# Redesigning a nanobody against ribosomal protein bS20

The target is bacterial small ribosomal subunit protein bS20: MANIKSAKKRAKQSEVRRQRNVSARSMLRTAIKKVVKAIEAKDKASAEAAYKIAEPIMDRYGSRGLIHKNKANRHKSRLTNHIKALA

The starting nanobody, numbered sequentially rather than by an antibody scheme: QVQLQESGGGLVQPGGSLRLSCAASGDISSVYYYGWYRQAPGHQRELVAVKFRDGSEMYTESVKGRFTISRDNARKMVYLQMNSLKPEDTAVYYCNAHKIIRSRGYTRTYDYWGQGTQVTVSS

Modelled complex:
């Protein structure tokens, strides 16, 4: 009977998956935060550079459903509009 | 201008380790970030790790906890320490540097790329 061993394996795999999802959401927030901070500093070149890093992260997580695709596209538009408005 | 040359790739068994090196030459004083990207056959080039001028780091989710980006300013080197390698890590790895040059009235940005180094993880 392997029920106890199988349950321990599944609990371990579930925790690994949970930590990966936490890490992925944290990376997205960090990437967006760097863009927002550069916008707040009125530093267009740094904002563009940080956005270059953040954009593929937003696209991937929108495709994976960690964030709704329509929300991801609206957020990208909002960020790019703010960046374009900088001098 | 900046030139980048990667080295340290090779064939390794699953669970193994490699350290990639990226030698930078030229004027690196205005580099805003260094990055490592990778491209597997049939896939788009994807970000692996980035190190910003302020010391902050970001990693793609599949490598976080296993890979470490670092910089040696004295040697003009950027490294990617890759531990617990998996077959899914097989790719050509590229070093990248992004410069922001600010002059009176103008700002210019430049991206520099190395030629790539192959990493193959197979049993």
């Amino acid at each position: 009977m392997a029920n106890i061993k199988s349950a321990k394996k599944r609990a371990k795999q579930s925790e690994v998956r949970r930590q990966r999802n936490v890490s992925a959401r944290s990376m997205l927030r960090t990437a967006i935060k760097k863009v927002v901070k550069a916008i707040e500093a009125k530093d267009k070149a740094s904002a563009e550079a940080a956005y270059k890093i953040a954009e593929p992260i937003m696209d991937r997580y929108g495709s994976r459903g960690l964030i709704h695709k329509n929300k991801a596209n609206r957020h990208k538009s909002r960020l790019t509009n703010h960046i374009k408005a900088l001098a | 201008q900046v030139q980048l040359q990667e080295s340290g790739g090779g064939l390794v068994q699953p669970g193994g380790s490699l350290r990639l090196s990226c030698a930078a030459s030229g004027d690196i004083s205005s580099v805003y970030y260094y990055g490592w990207y990778r491209q597997a056959p049939g896939h788009q080039r994807e970000l692996v790790a980035v190190k910003f001028r302020d010391g902050s780091e970001m990693y793609t989710e599949s490598v976080k906890g296993r890979f470490t980006i670092s910089r040696d300013n004295a040697r003009k080197m950027v490294y990617l320490q890759m531990n617990s390698l998996k077959p899914e890590d097989t790719a050509v790895y590229y070093c990248n540097a992004h410069k922001i040059i600010r002059s009176r009235g103008y700002t210019r940005t430049y991206d520099y790329w190395g030629q790539g180094t192959q990493v193959t993880v197979s049993s």

Nothing here is measured in a lab; every structure and effect on binding is a model's prediction.

## Trial 1: V50→L

The predicted outcome of V50→L is a loss of binding. In the binder's CDR2, both valine and leucine rest against target I53, but binder Y33 now loses its contact with target A49. The longer side chain may nudge its neighbours out of place. The starting design remains the current lead.

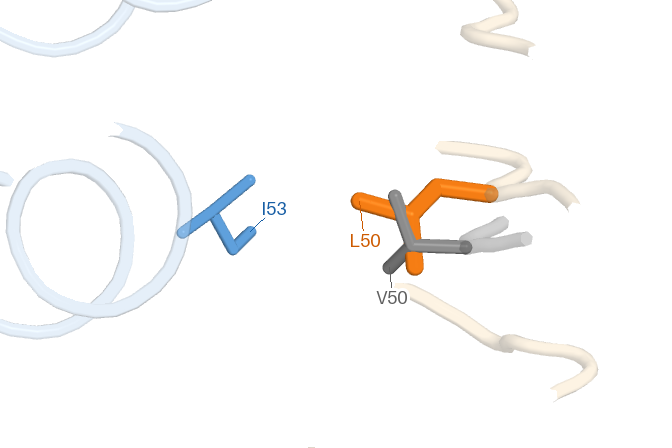
V50→L beside target I53, with the old side chain gray, the new one orange and target residues blue. Dashes in these pictures mark polar contacts in a single prediction; some don't hold up in repeat predictions, and the text doesn't count them.

## Trial 2: Y32→F

After Y32→F, predicted affinity is about the same. Either ring at this CDR1 position lies against target S46 and A49, suggesting that the tyrosine hydroxyl adds little. The current lead keeps Y32.

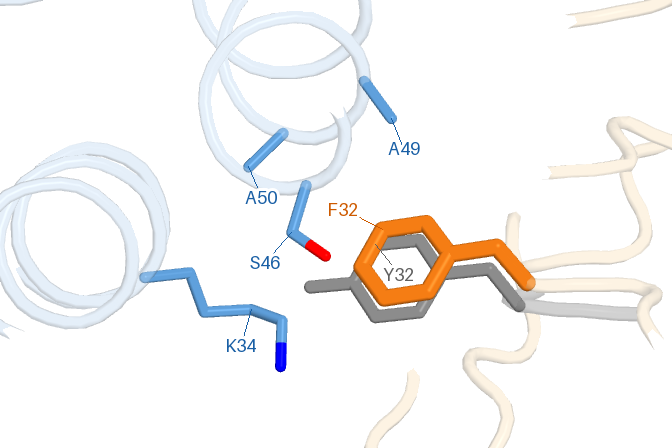
Y32→F with target K34, S46, A49 and A50.

## Trial 3: V50→F + Y59→L + I100→G

V50→F + Y59→L + I100→G is expected to lower affinity sharply. In the current lead, V50 meets target I53, Y59 grazes target M27, and I100 in CDR3 touches target A45. The model cannot place the variant reliably, so its contacts are unknown and no single change can be blamed. All three are discarded.

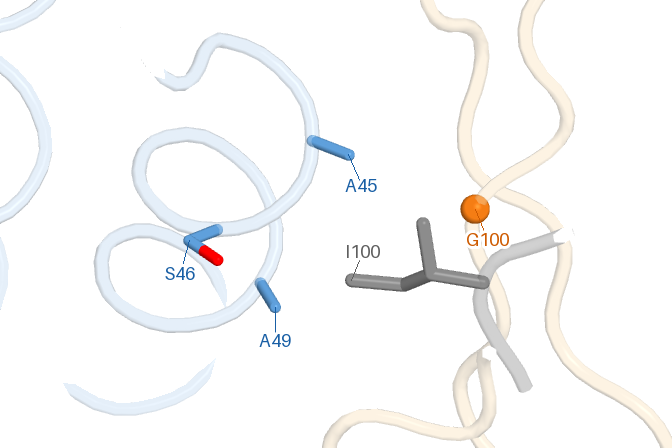
I100→G with target A45, S46 and A49.

## Trial 4: F52→W

The F52→W variant is a keeper, predicted to bind better. Phenylalanine in CDR2 touches only target K34, whereas tryptophan also reaches target I53. Its larger ring plausibly covers more nonpolar surface, spanning the lysine's hydrocarbon stem and the isoleucine. This becomes the current lead.

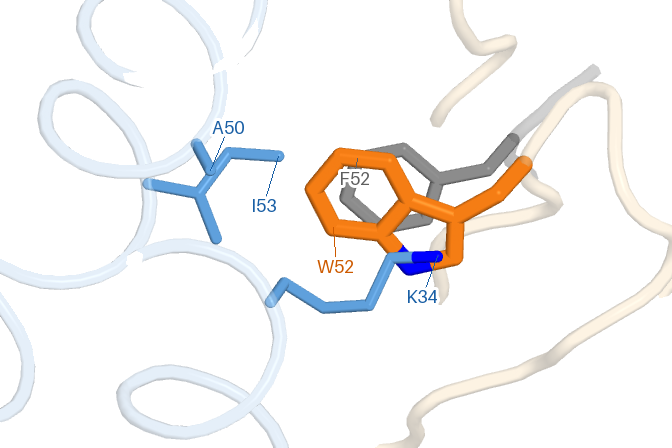
F52→W with target K34, A50 and I53.

## Trial 5: M58→W

The modelled result of M58→W is weaker binding. Methionine in CDR2 nestles among target M27, T30, A31 and I57. Tryptophan adds a hydrogen bond to the target's M27 backbone but gives up T30 and A31, while binder S56 loses its hydrogen bond to target K34. The rigid ring is probably too bulky here, and is not kept.

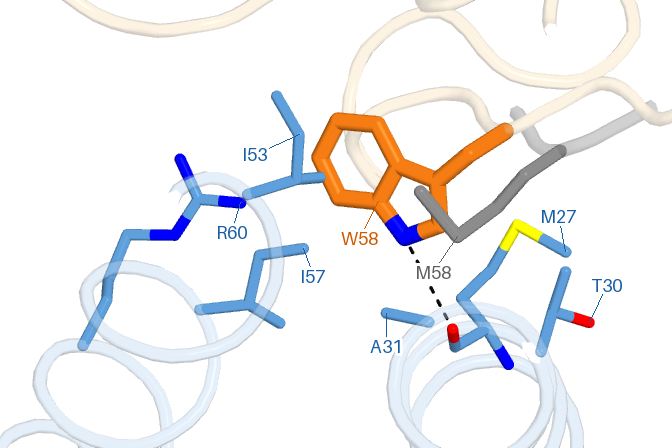
M58→W with target M27, T30, A31, I53, I57 and R60.

## Trial 6: Y32→Q + D54→E + R102→V

After Y32→Q + D54→E + R102→V, computed affinity is far lower. Binder E54 preserves the salt bridge to target K34, but Q32 holds only target A49, letting go of S46. In CDR3, valine touches target A45 but cannot replace arginine's salt bridge to target D43 or hydrogen bond to S46. Those losses are likely culprits, though their effects cannot be separated. The current lead stands.

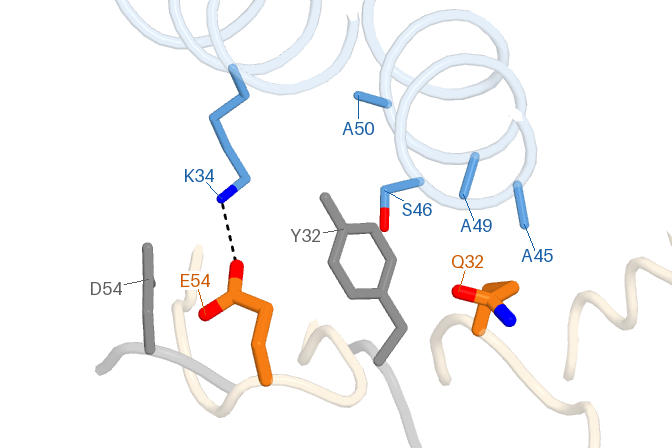
Y32→Q + D54→E with target K34, A45, S46, A49 and A50.

## Trial 7: Y32→G

Y32→G is expected to weaken binding greatly. Glycine removes the ring that covers target S46 and A49, and no dependable binding arrangement emerges. Since phenylalanine is tolerated, the ring seems to be what matters, although glycine may also loosen the loop. Y32 stays.

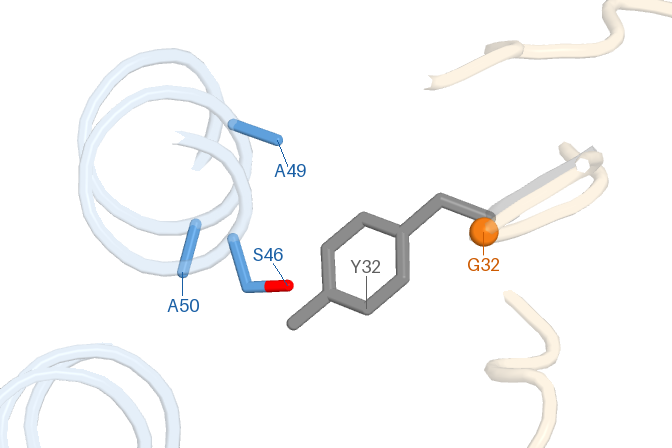
Y32→G with target S46, A49 and A50.

## Trial 8: Y32→E + Y33→N + R102→G

The Y32→E + Y33→N + R102→G variant is dropped, with far worse predicted binding. It removes both CDR1 rings, which together cover target S46, A49 and I53, along with the arginine that pairs with target D43. The modelled complex is too uncertain to show what the replacements do.

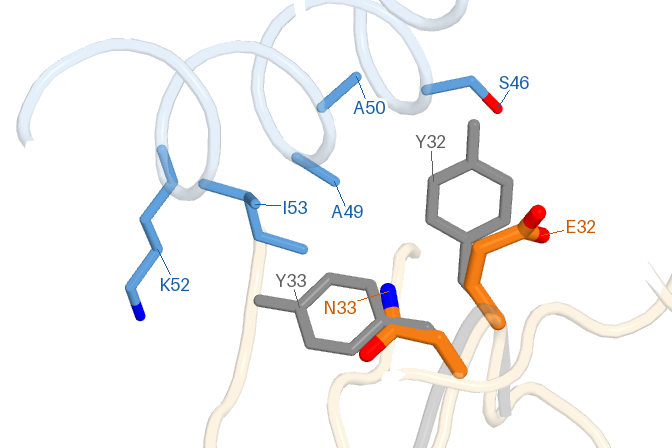
Y32→E + Y33→N, overlaid on the earlier design's pose, with target S46, A49, A50, K52 and I53.

## Trial 9: I100→V

For I100→V, the computed outcome is a loss of affinity. Both side chains touch target A45. Elsewhere, binder T107 gains contact with that alanine and binder T60 parts from target M27. These shifts do not clearly explain the result. I100 is retained.

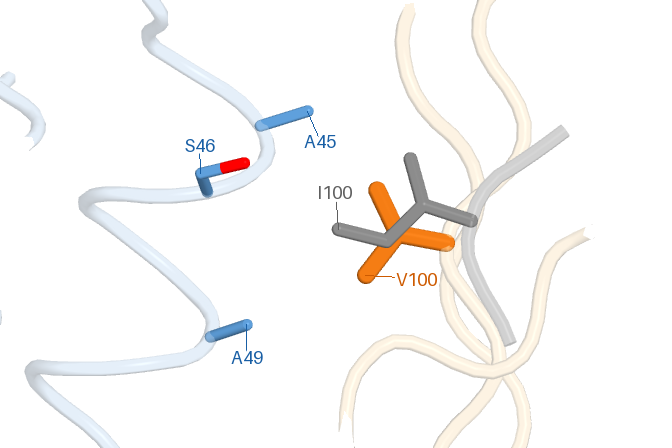
I100→V with target A45, S46 and A49.

## Trial 10: M58→I

After M58→I, predicted affinity is higher. Isoleucine keeps target M27 and T30 but no longer reaches A31 or I57, and binder S56 trades its hydrogen bond with target K34 for simple packing. The contacts alone do not explain the gain; perhaps a stiffer, β-branched side chain gives up less freedom on binding. I58 joins W52 in the current lead.

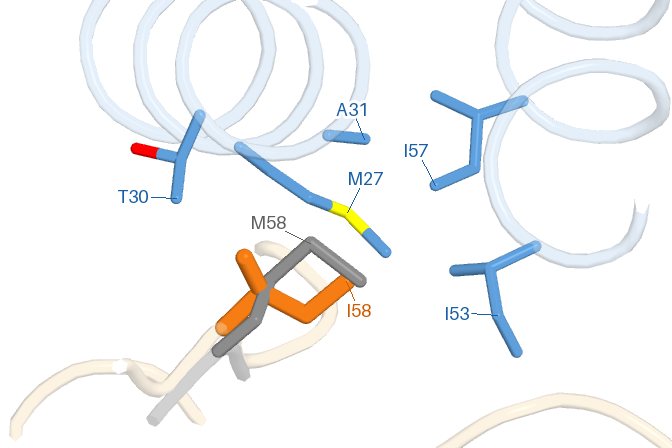
M58→I with target M27, T30, A31, I53 and I57.

## Trial 11: S56→T + Y59→S + H98→Y

S56→T + Y59→S + H98→Y is expected to raise affinity. In CDR2, position 56 still leans on target K34 and position 59 still only brushes target M27. In CDR3, histidine hardly reaches target A49, whereas tyrosine settles against both A49 and K52. Binder Y33 also gains a hydrogen bond to the target's A49 backbone.

Y98 shows the clearest difference in contacts, but it is not tested alone. All three changes enter the current lead.

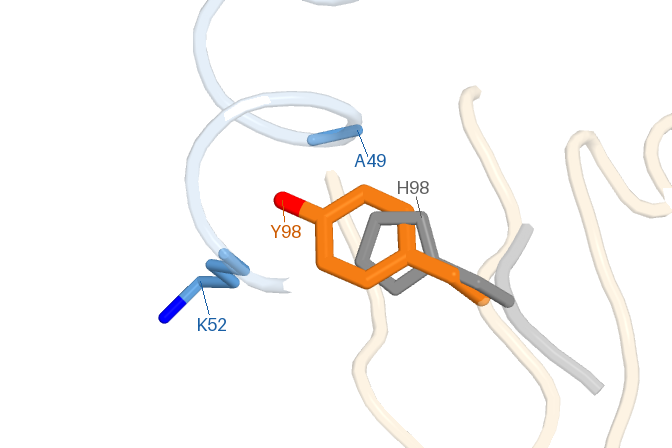
H98→Y with target A49 and K52.

## Trial 12: Y33→D

The Y33→D variant is rejected, as it is predicted to bind far worse. Tyrosine covers target A49 and I53 and supplies that backbone hydrogen bond. With aspartate, the model finds no convincing way to dock the binder. Burying a charge against this nonpolar patch is probably costly.

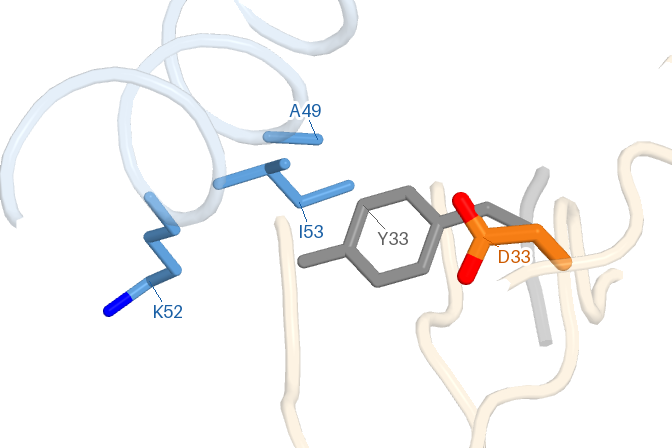
Y33→D, overlaid on the earlier design's pose, with target A49, K52 and I53.

## Trial 13: I58→L

The predicted effect of I58→L is weaker binding. Leucine keeps target M27 and T30 and even adds A31, so touching more residues is no guarantee of improvement. Because the two side chains are isomers, shape is the likely difference, with branching near the backbone preferred. I58 stays.

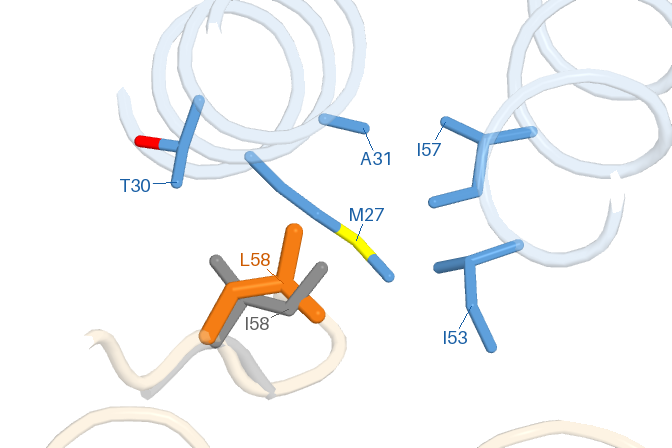
I58→L with target M27, T30, A31, I53 and I57.

## Trial 14: W52→V

After W52→V, modelled affinity is lower. Valine still meets target K34 but falls short of I53. Binder T56 gains a hydrogen bond to target K34, while binder Y33 loses its own to target A49. As with phenylalanine, failing to span K34 and I53 appears costly, so the current lead keeps W52.

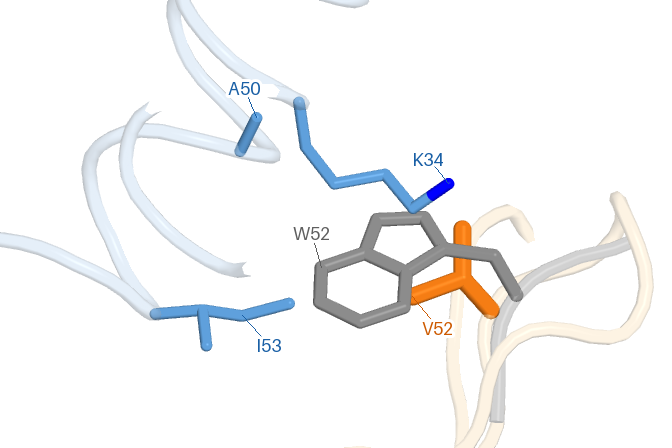
W52→V with target K34, A50 and I53.

## Trial 15: Y98→K

Y98→K is expected to cut affinity severely. Lysine abandons target A49 and K52 for a salt bridge with target D43. The binder also loses the Y33 and R102 hydrogen bonds, and V50 separates from target I53. The new charge pair apparently cannot repay this wider disruption, and Y98 remains.

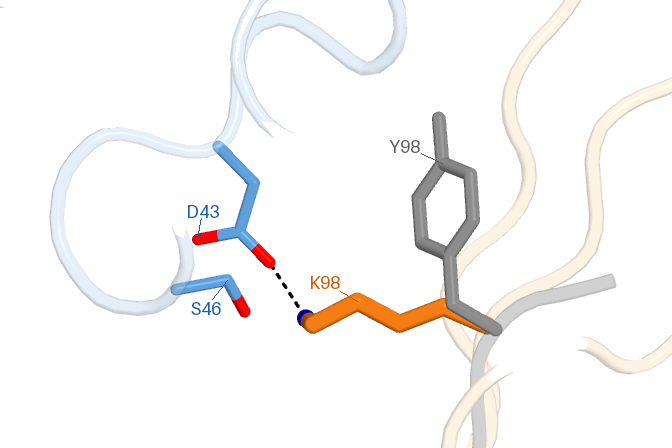
Y98→K, with the old binder overlaid on the new pose, beside target D43 and S46.

## Trial 16: Y33→V

The Y33→V variant brings no clear predicted gain or loss. Valine keeps target I53 but loses both packing and hydrogen bonding to A49. Other contacts may compensate: binder Y32 hydrogen-bonds to the target's S46 backbone, and binder D111 forms a salt bridge with target K52. Set beside aspartate, this suggests that nonpolar character matters more here than a ring. The current lead keeps Y33.

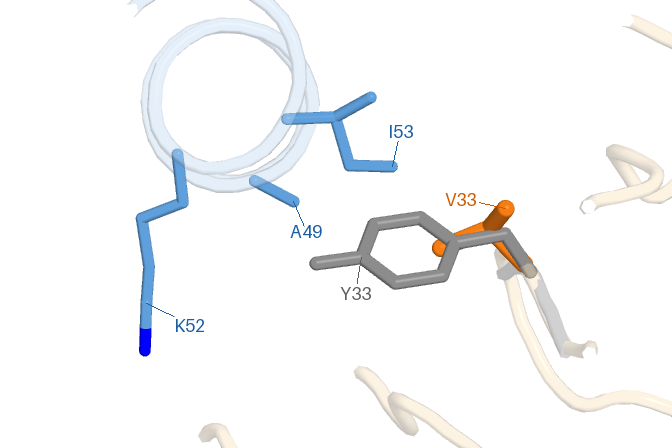
Y33→V with target A49, K52 and I53.

## Trial 17: Y32→S + G55→S + I58→M

The computed outcome of Y32→S + G55→S + I58→M is a loss of binding. Binder S32 leaves target S46 and only skims A49, position 55 has no lasting contact either way, and M58 adds target A31 to M27 and T30. Salt bridges appear elsewhere, but binder Y33 loses its hydrogen bond. Earlier single changes cast suspicion on both positions 32 and 58. None of the three is kept.

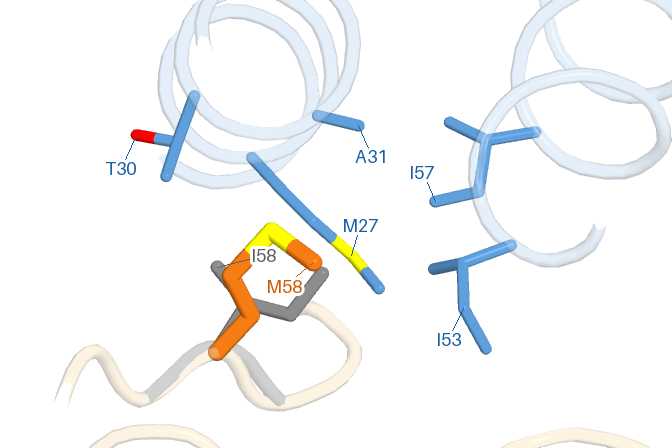
I58→M with target M27, T30, A31, I53 and I57.

## The final design: F52→W + S56→T + M58→I + Y59→S + H98→Y

The best design comes from trial 11. It has a confidently modelled interface and is predicted to bind far better than the starting nanobody.

Its sequence is: QVQLQESGGGLVQPGGSLRLSCAASGDISSVYYYGWYRQAPGHQRELVAVKWRDGTEISTESVKGRFTISRDNARKMVYLQMNSLKPEDTAVYYCNAYKIIRSRGYTRTYDYWGQGTQVTVSS

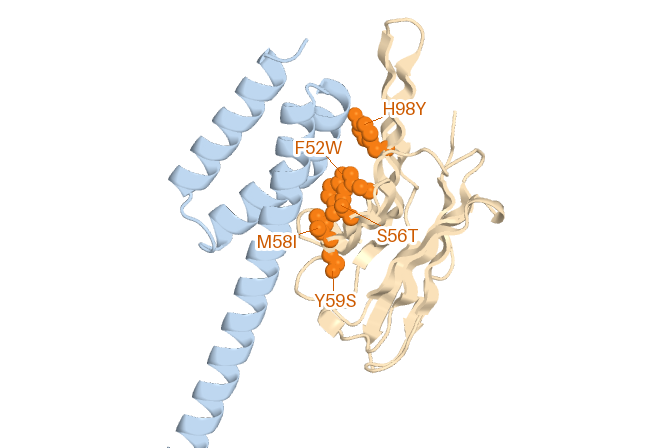
The final complex, with the target pale blue, the binder pale orange and side chains that differ from the start as orange spheres.

## What bS20 wants from a binder

The predictions favor aromatic and nonpolar side chains laid against the target's helices. The binder does best with a ring at 32 over target S46 and A49, tryptophan at 52 spanning target K34 and I53, and tyrosine at 98 against target A49 and K52. Binder position 33 accepts tyrosine or valine against target I53.

Aliphatic positions appear sensitive to exact shape. The model prefers valine at 50 against target I53, isoleucine at 58 against target M27 and T30, and isoleucine at 100 against target A45.

Around this core, binder D54, E61 and R102 form salt bridges with target K34, R64 and D43, respectively. They look worth preserving, though none is tested alone.

The predictions argue against extra bulk at binder positions 50 and 58, much smaller side chains at 32 and 52, shortening 100, and putting aspartate at 33 or lysine at 98.